A protein surface that mixes exposed rings with acidic side chains poses an awkward chemical problem. A binder gains by shielding the nonpolar parts from water, but pays for any charge or polar group it buries without a partner. The site here, a run of short helices and loops on an HhH-GPD domain-containing protein from Glycine subgenus Soja, was such a surface, and the binder was a nanobody. All structures and binding effects below were computed, and nothing was measured.

The target sequence: MSLLALLQDDKLEQESPEPVLDGLVRTVLSQNTTEANSQKAFASLKSSFPSWEHVLCAESKDVENVIRCGGLAPTKASCIKNVLRCLRERRGELCLEYLRDLSIDEIKAEISLVPKW

The starting nanobody: QVQLQESGGGLVQAGGSLRLSCAASGSISSLDALGWYRQAPGKLRELVAAITKSDLLGYADSVKGRFTISRDNAKNTVYLQMNSLKAEDTAVYYCNAAREEGGRLLDYWGQGTQVTVSS

Residues are numbered sequentially along each chain, without an antibody numbering scheme. In the starting model, the binder's D32, A33 and L105 gathered around target P50. Its framework residue L47 lay against target E53, H54 and C57, while L56 and Y59 made contacts from CDR2. Each trial changed the parent, meaning the best design up to that point, and all substitutions were in the binder.

Trial 1 was L56->M/L57->Y, both in CDR2. L56 packed against target F49 and D62, while L57 only grazed target A58, E59 and D62. When the pair was modeled, the complex was destabilized. No reliable pose emerged, so there were no new contacts to inspect. Flexible methionine may have fitted less snugly than leucine, or tyrosine may have been awkward next door.

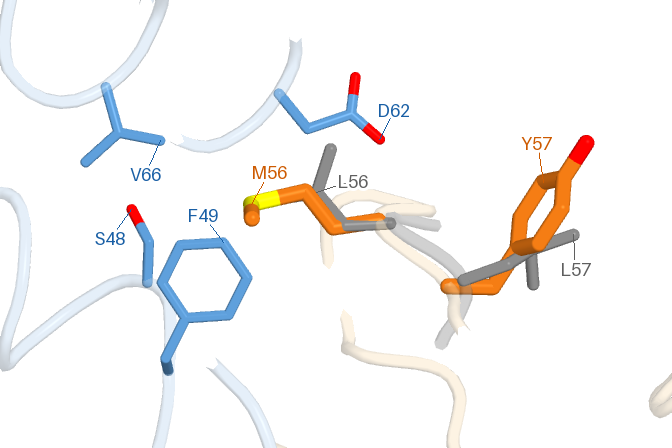
L56->M/L57->Y overlaid on the parent's pose near target F49, D62 and V66, with old side chains gray, new ones orange and target residues blue. The close-ups each come from a single predicted structure, whose polar contacts are dashed; the description keeps to bonds found in a majority of the models.

Trial 2 made Y59->H/A98->P. Y59 formed a backbone-to-backbone hydrogen bond with target C57, and A98, in CDR3, brushed target P50. The prediction was that the complex would form less readily, and the binder found no dependable placement. Proline removes a backbone NH and restricts the chain, which might have disturbed the base of CDR3, though the histidine could also have been responsible.

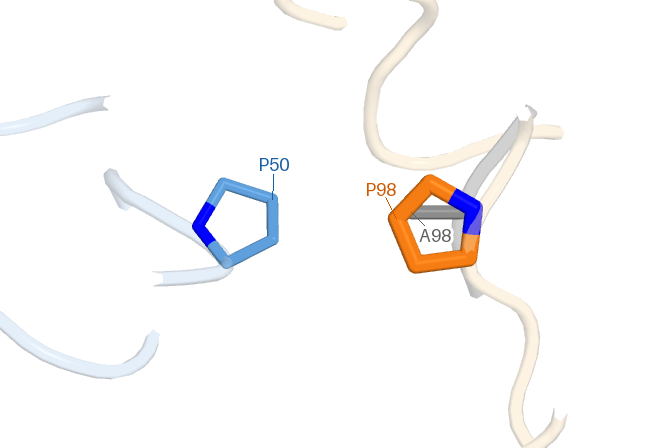
A98->P overlaid on the parent's pose beside target P50.

Trial 3 combined L57->I/G58->A. Both CDR2 residues touched the target lightly, with G58 lying by target C57 and A58. According to the model, the pair likely diminished binding. The pose became uncertain, and the parent's sparse contacts here did not explain why such modest changes mattered.

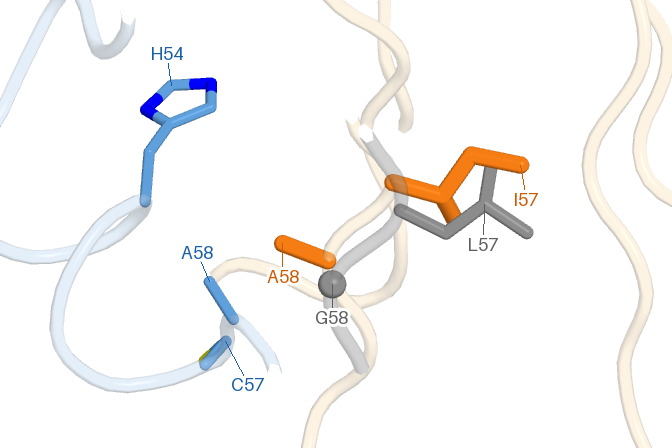
L57->I/G58->A with target H54, C57 and A58.

Trial 4 changed the same lightly touching residues with L57->F/G58->S. Against the parent, this variant was predicted to lose on binding. It had no trustworthy pose. The larger ring or the new hydroxyl may have been hard to accommodate beside the hydrogen bond made by binder Y59.

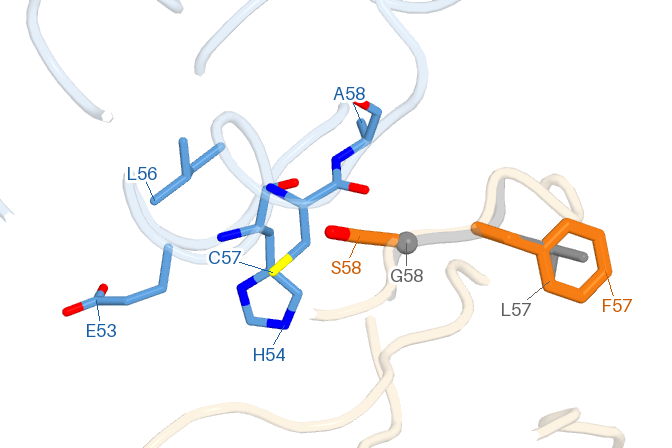
L57->F/G58->S overlaid on the parent's pose near target H54, C57 and A58.

Trial 5 paired L57->I/Y59->F, altering a marginal contact and the residue bonded to target C57. Modeling gave a less stable complex, with no settled orientation. A backbone hydrogen bond does not need tyrosine's hydroxyl, so the contacts offered no direct explanation. The starting design remained the parent.

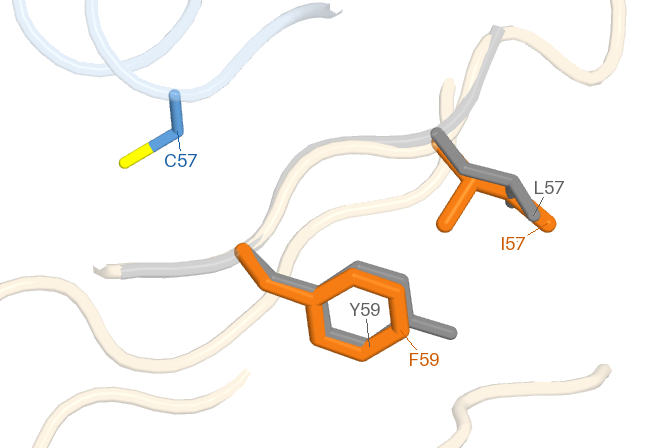
L57->I/Y59->F overlaid on the parent's pose beside target C57.

Trial 6 moved to CDR3 with A98->Y/R99->E. A98 just reached target P50, and R99 had no lasting contact. With these substitutions, the complex was expected to form far more readily. Y98 packed against both target P50 and H54, and binder L47 gained a backbone hydrogen bond to target E53. A broad aromatic face suits proline and histidine rings, so tyrosine plausibly filled space that alanine had left open. E99 stayed off the target, but its charge reversal could have contributed indirectly. Both substitutions were carried forward.

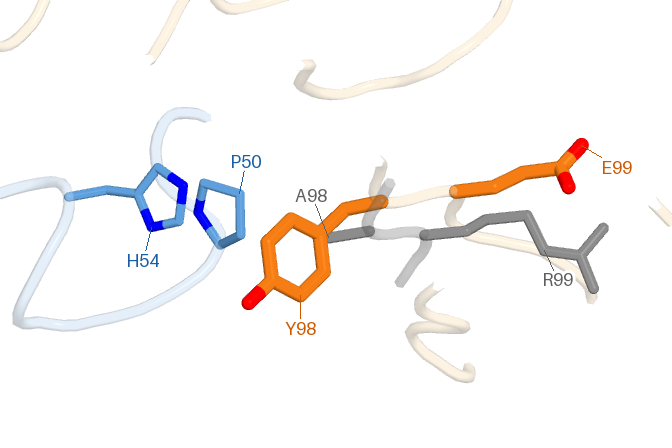
A98->Y/R99->E with target P50 and H54.

Trial 7 tested A50->K/Y98->R. Binder A50, in CDR2, skimmed target H54, while Y98 covered target P50 and H54. The model suggested that binding was greatly diminished, and it could not place the binder with confidence. The pair removed an aromatic face and brought positive charges toward the same histidine, where burial would probably be costly.

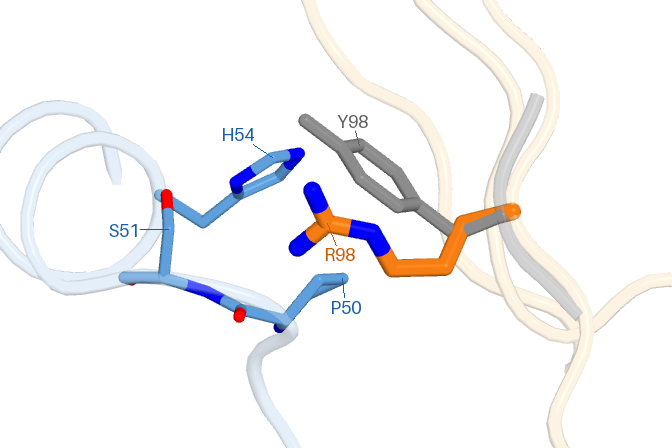
Y98->R overlaid on the parent's pose near target P50, S51 and H54.

Trial 8 was L56->K/Y59->F, at the leucine resting on target F49 and D62 and the tyrosine bonded to target C57. In the computed comparison, it lost to the parent by a wide margin. No credible pose remained. Lysine could in principle pair with target D62, but leucine's nonpolar fit against the phenylalanine may have been worth more. The change at 59 kept that reading tentative.

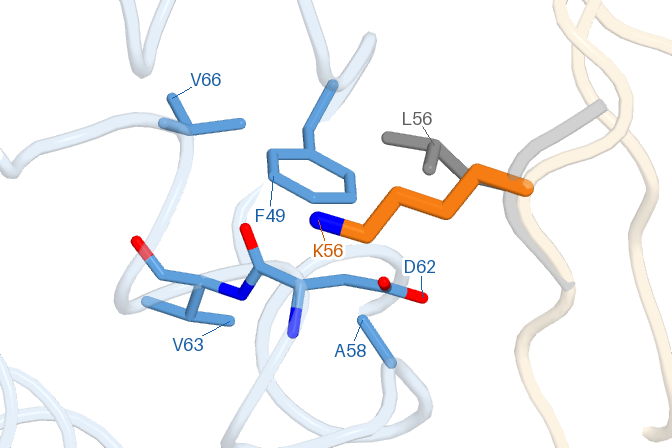
L56->K overlaid on the parent's pose near target F49, D62 and V66.

Trial 9 introduced A33->V/L57->Y. A33, in CDR1, sat against target P50, and L57 made its glancing contact around target A58. Once these were modeled, the complex was strongly destabilized and its geometry unresolved. Branched valine may have crowded the proline, although L57->Y had also been part of an earlier losing pair.

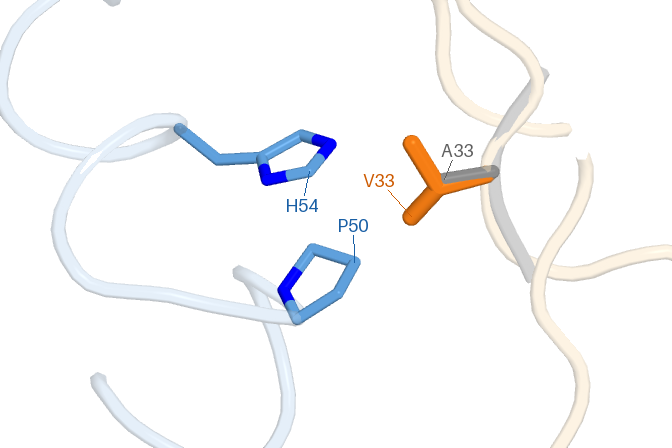
A33->V overlaid on the parent's pose by target P50 and H54.

Trial 10 made A33->P/Y98->L, replacing residues that both packed on target P50. The complex was predicted to form much less readily, with no convincing arrangement. Leucine kept position 98 nonpolar but lacked tyrosine's flat face and reach, and proline may have distorted CDR1.

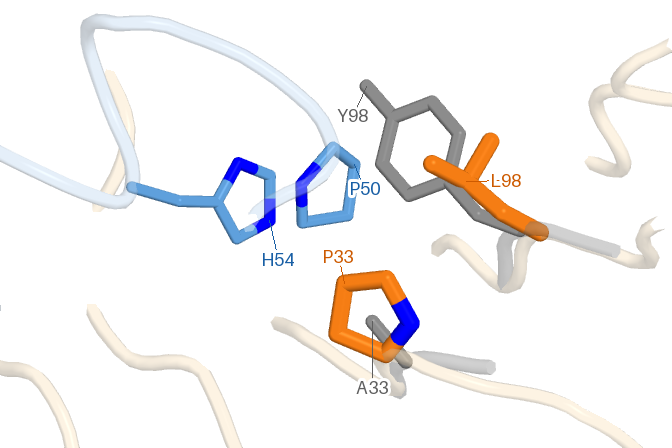
A33->P/Y98->L overlaid on the parent's pose with target P50 and H54.

Trial 11 was L34->V/G58->P. L34, in CDR1, had no steady contact, and G58 lightly touched target C57 and A58. From what the model said, the pair likely enhanced binding. P58 packed against target H54, C57 and A58, and binder T52 gained packing on target F49. Proline's ring probably supplied nonpolar surface while stiffening CDR2, a combination that the alanine and serine tried earlier could not offer. V34 made no contact, though it might have adjusted the nanobody's core. This variant became the parent, with both substitutions retained.

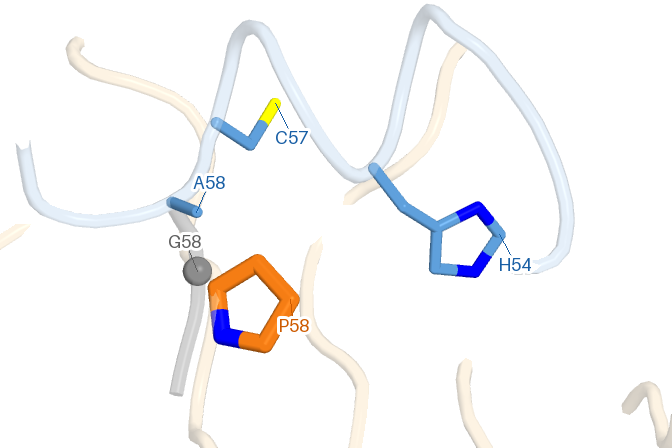
G58->P with target H54, C57 and A58.

Trial 12 brought D32->L/L56->F. By now D32, in CDR1, only brushed target S47, while L56 still lay on target F49 and D62. Set against the parent, the variant likely lost heavily on binding. The nanobody shifted, putting L32 against target D105 and F56 against target R90, R91 and E110. The added nonpolar groups thus ended up among charged residues, perhaps because phenylalanine did not fit where leucine had.

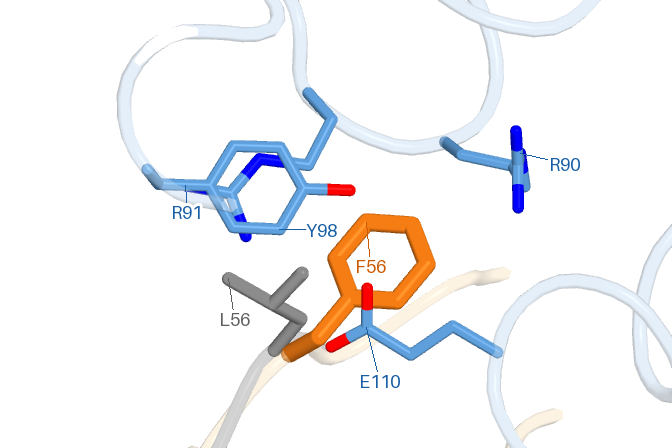
L56->F near target R90, R91, Y98 and E110, with the parent superimposed on the variant's pose.

Trial 13 changed CDR3 with E100->R/D107->E. Neither original residue contacted the target consistently. In the model, the substitutions sharply destabilized the complex and left no reliable pose. Direct contacts could not account for this, though a change in loop shape or overall charge might.

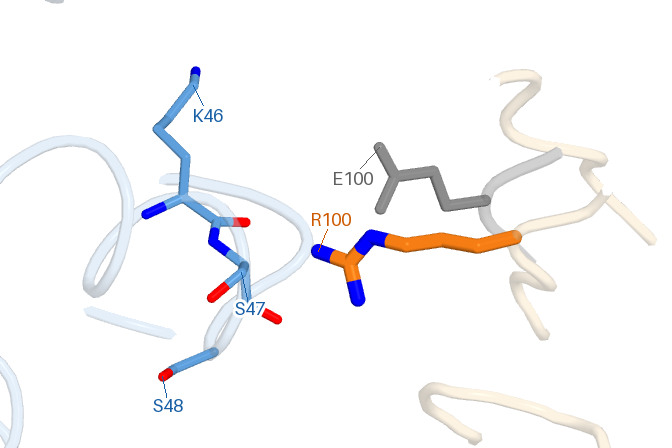
E100->R overlaid on the parent's pose near target K46, S47 and S48.

Trial 14 combined A33->S/L56->F, at the contacts with target P50 and with target F49 and D62, respectively. This complex was expected to form far less readily, and its pose was undetermined. Serine would put a hydroxyl against a proline that has no NH to offer it, while phenylalanine again added bulk at 56.

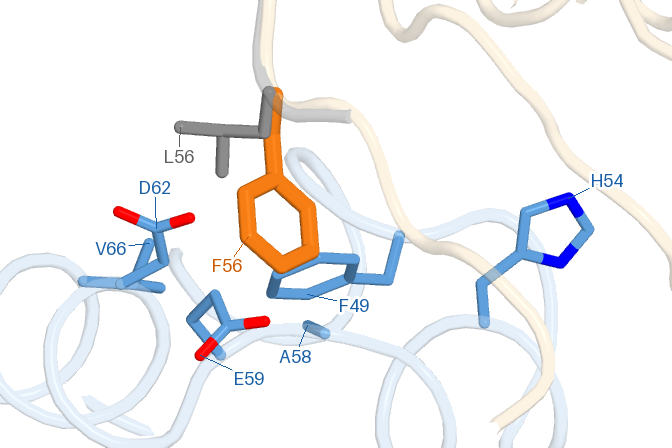
L56->F overlaid on the parent's pose near target F49, D62 and V66.

Trial 15 joined L56->F/E100->R, changing the leucine on target F49 and D62 and a glutamate with no steady partner. The calculation pointed to greatly diminished binding, without a clear placement. Phenylalanine at 56 had now fared badly alongside three different substitutions, which suggested a poor fit, although it was never tested alone.

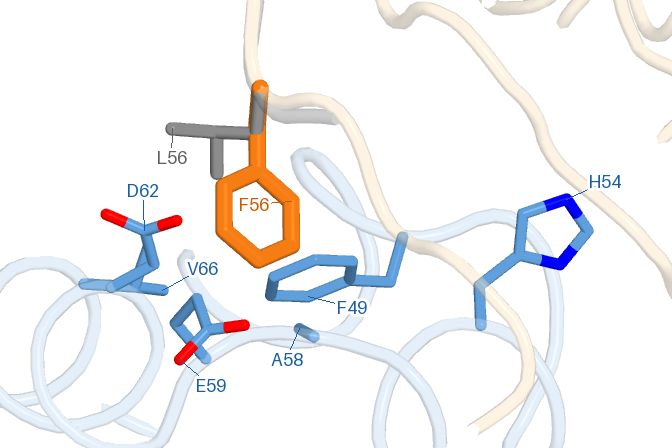
L56->F superimposed on the parent's pose beside target F49, E59 and D62.

Trial 16 was T52->D/Y98->L. T52, in CDR2, rested on target F49, and Y98 on target P50 and H54. The variant was predicted to fall far behind the parent, and no firm pose was found. A carboxylate is a poor partner for an aromatic face, and the leucine may again have left the target's rings less well covered.

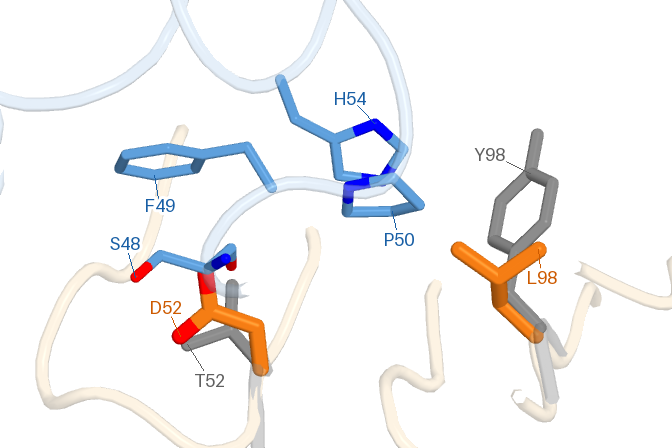
T52->D/Y98->L overlaid on the parent's pose with target F49, P50 and H54.

Trial 17 made T52->H/Y59->M, at the residues meeting target F49 and C57. When it was modeled, the complex was much less stable and the binder's position unclear. Histidine may have been too large for threonine's place. Methionine could still make a backbone bond, but might have supported that stretch of chain less well than tyrosine.

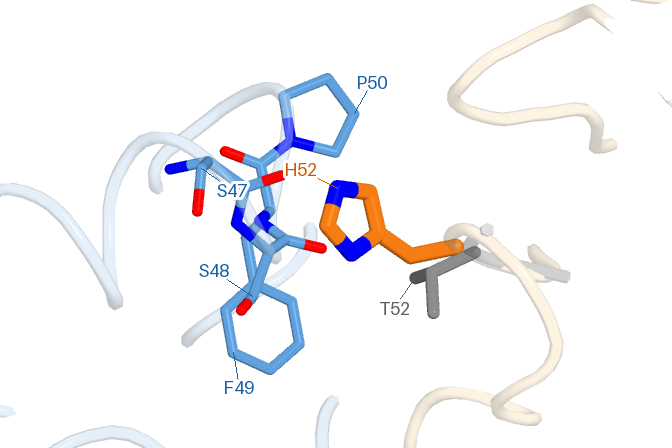
T52->H overlaid on the parent's pose near target S48, F49 and P50.

Trial 18 tested Y59->L/Y98->N, replacing the tyrosine bonded to target C57 and the one lying over target P50 and H54. The model expected the complex to form much less readily and gave no dependable pose. Short, polar asparagine probably could not reproduce the ring packing at 98, though the change at 59 may have shared the cost.

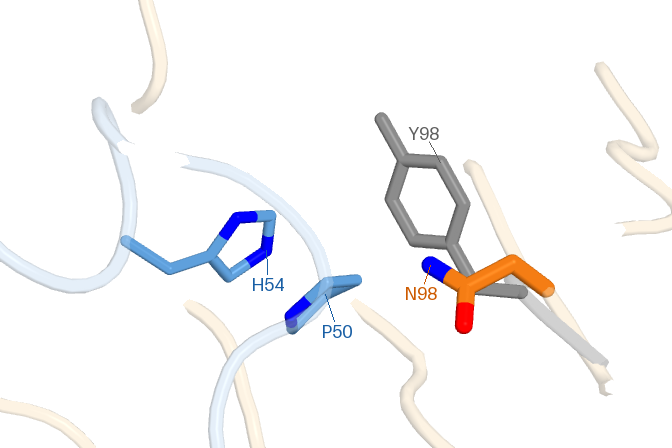
Y98->N overlaid on the parent's pose beside target P50 and H54.

The best design overall came from trial 11 and carried L34->V/G58->P/A98->Y/R99->E. Its predicted binding was far better than the start's, and its interface was modeled with confidence.

The final sequence: QVQLQESGGGLVQAGGSLRLSCAASGSISSLDAVGWYRQAPGKLRELVAAITKSDLLPYADSVKGRFTISRDNAKNTVYLQMNSLKAEDTAVYYCNAYEEEGGRLLDYWGQGTQVTVSS

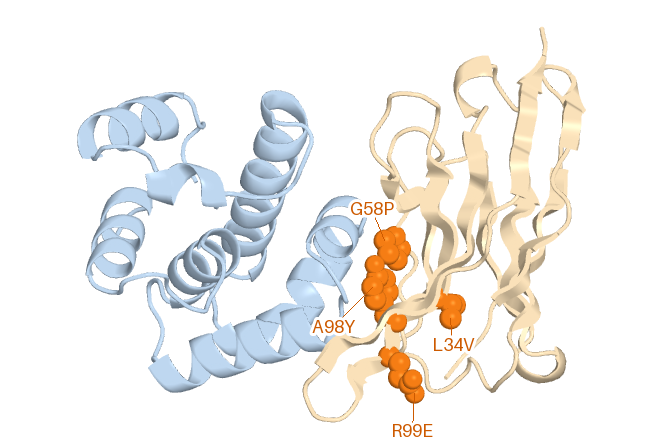
The whole final complex, with the target pale blue, the binder pale orange and side chains that differ from the start as orange spheres.

For this target, the predictions favored close, mostly nonpolar packing over its F49, P50 and H54. On the binder, that meant an aromatic tyrosine at 98 spanning target P50 and H54, with small A33 and aliphatic L105 also against the proline. It meant compact, uncharged T52 and L56 on target F49, and a rigid proline at 58 against target H54, C57 and A58. Backbone hydrogen bonds ran from binder L47 to target E53 and from binder Y59 to target C57. The framework added packing by L47, a contact from L44 to target G92, and a salt bridge from K64 to target E59, though none of these three positions was varied.

The predictions disfavored replacing Y98 with an aliphatic, polar or charged residue, adding bulk at 33, 52 or 56, and placing charges against the target's rings. Every variant that altered L57 or Y59 also lost, as did those that changed E100 despite its lack of steady contact. Because substitutions always came in pairs, these preferences were firmer for the combinations than for any single residue.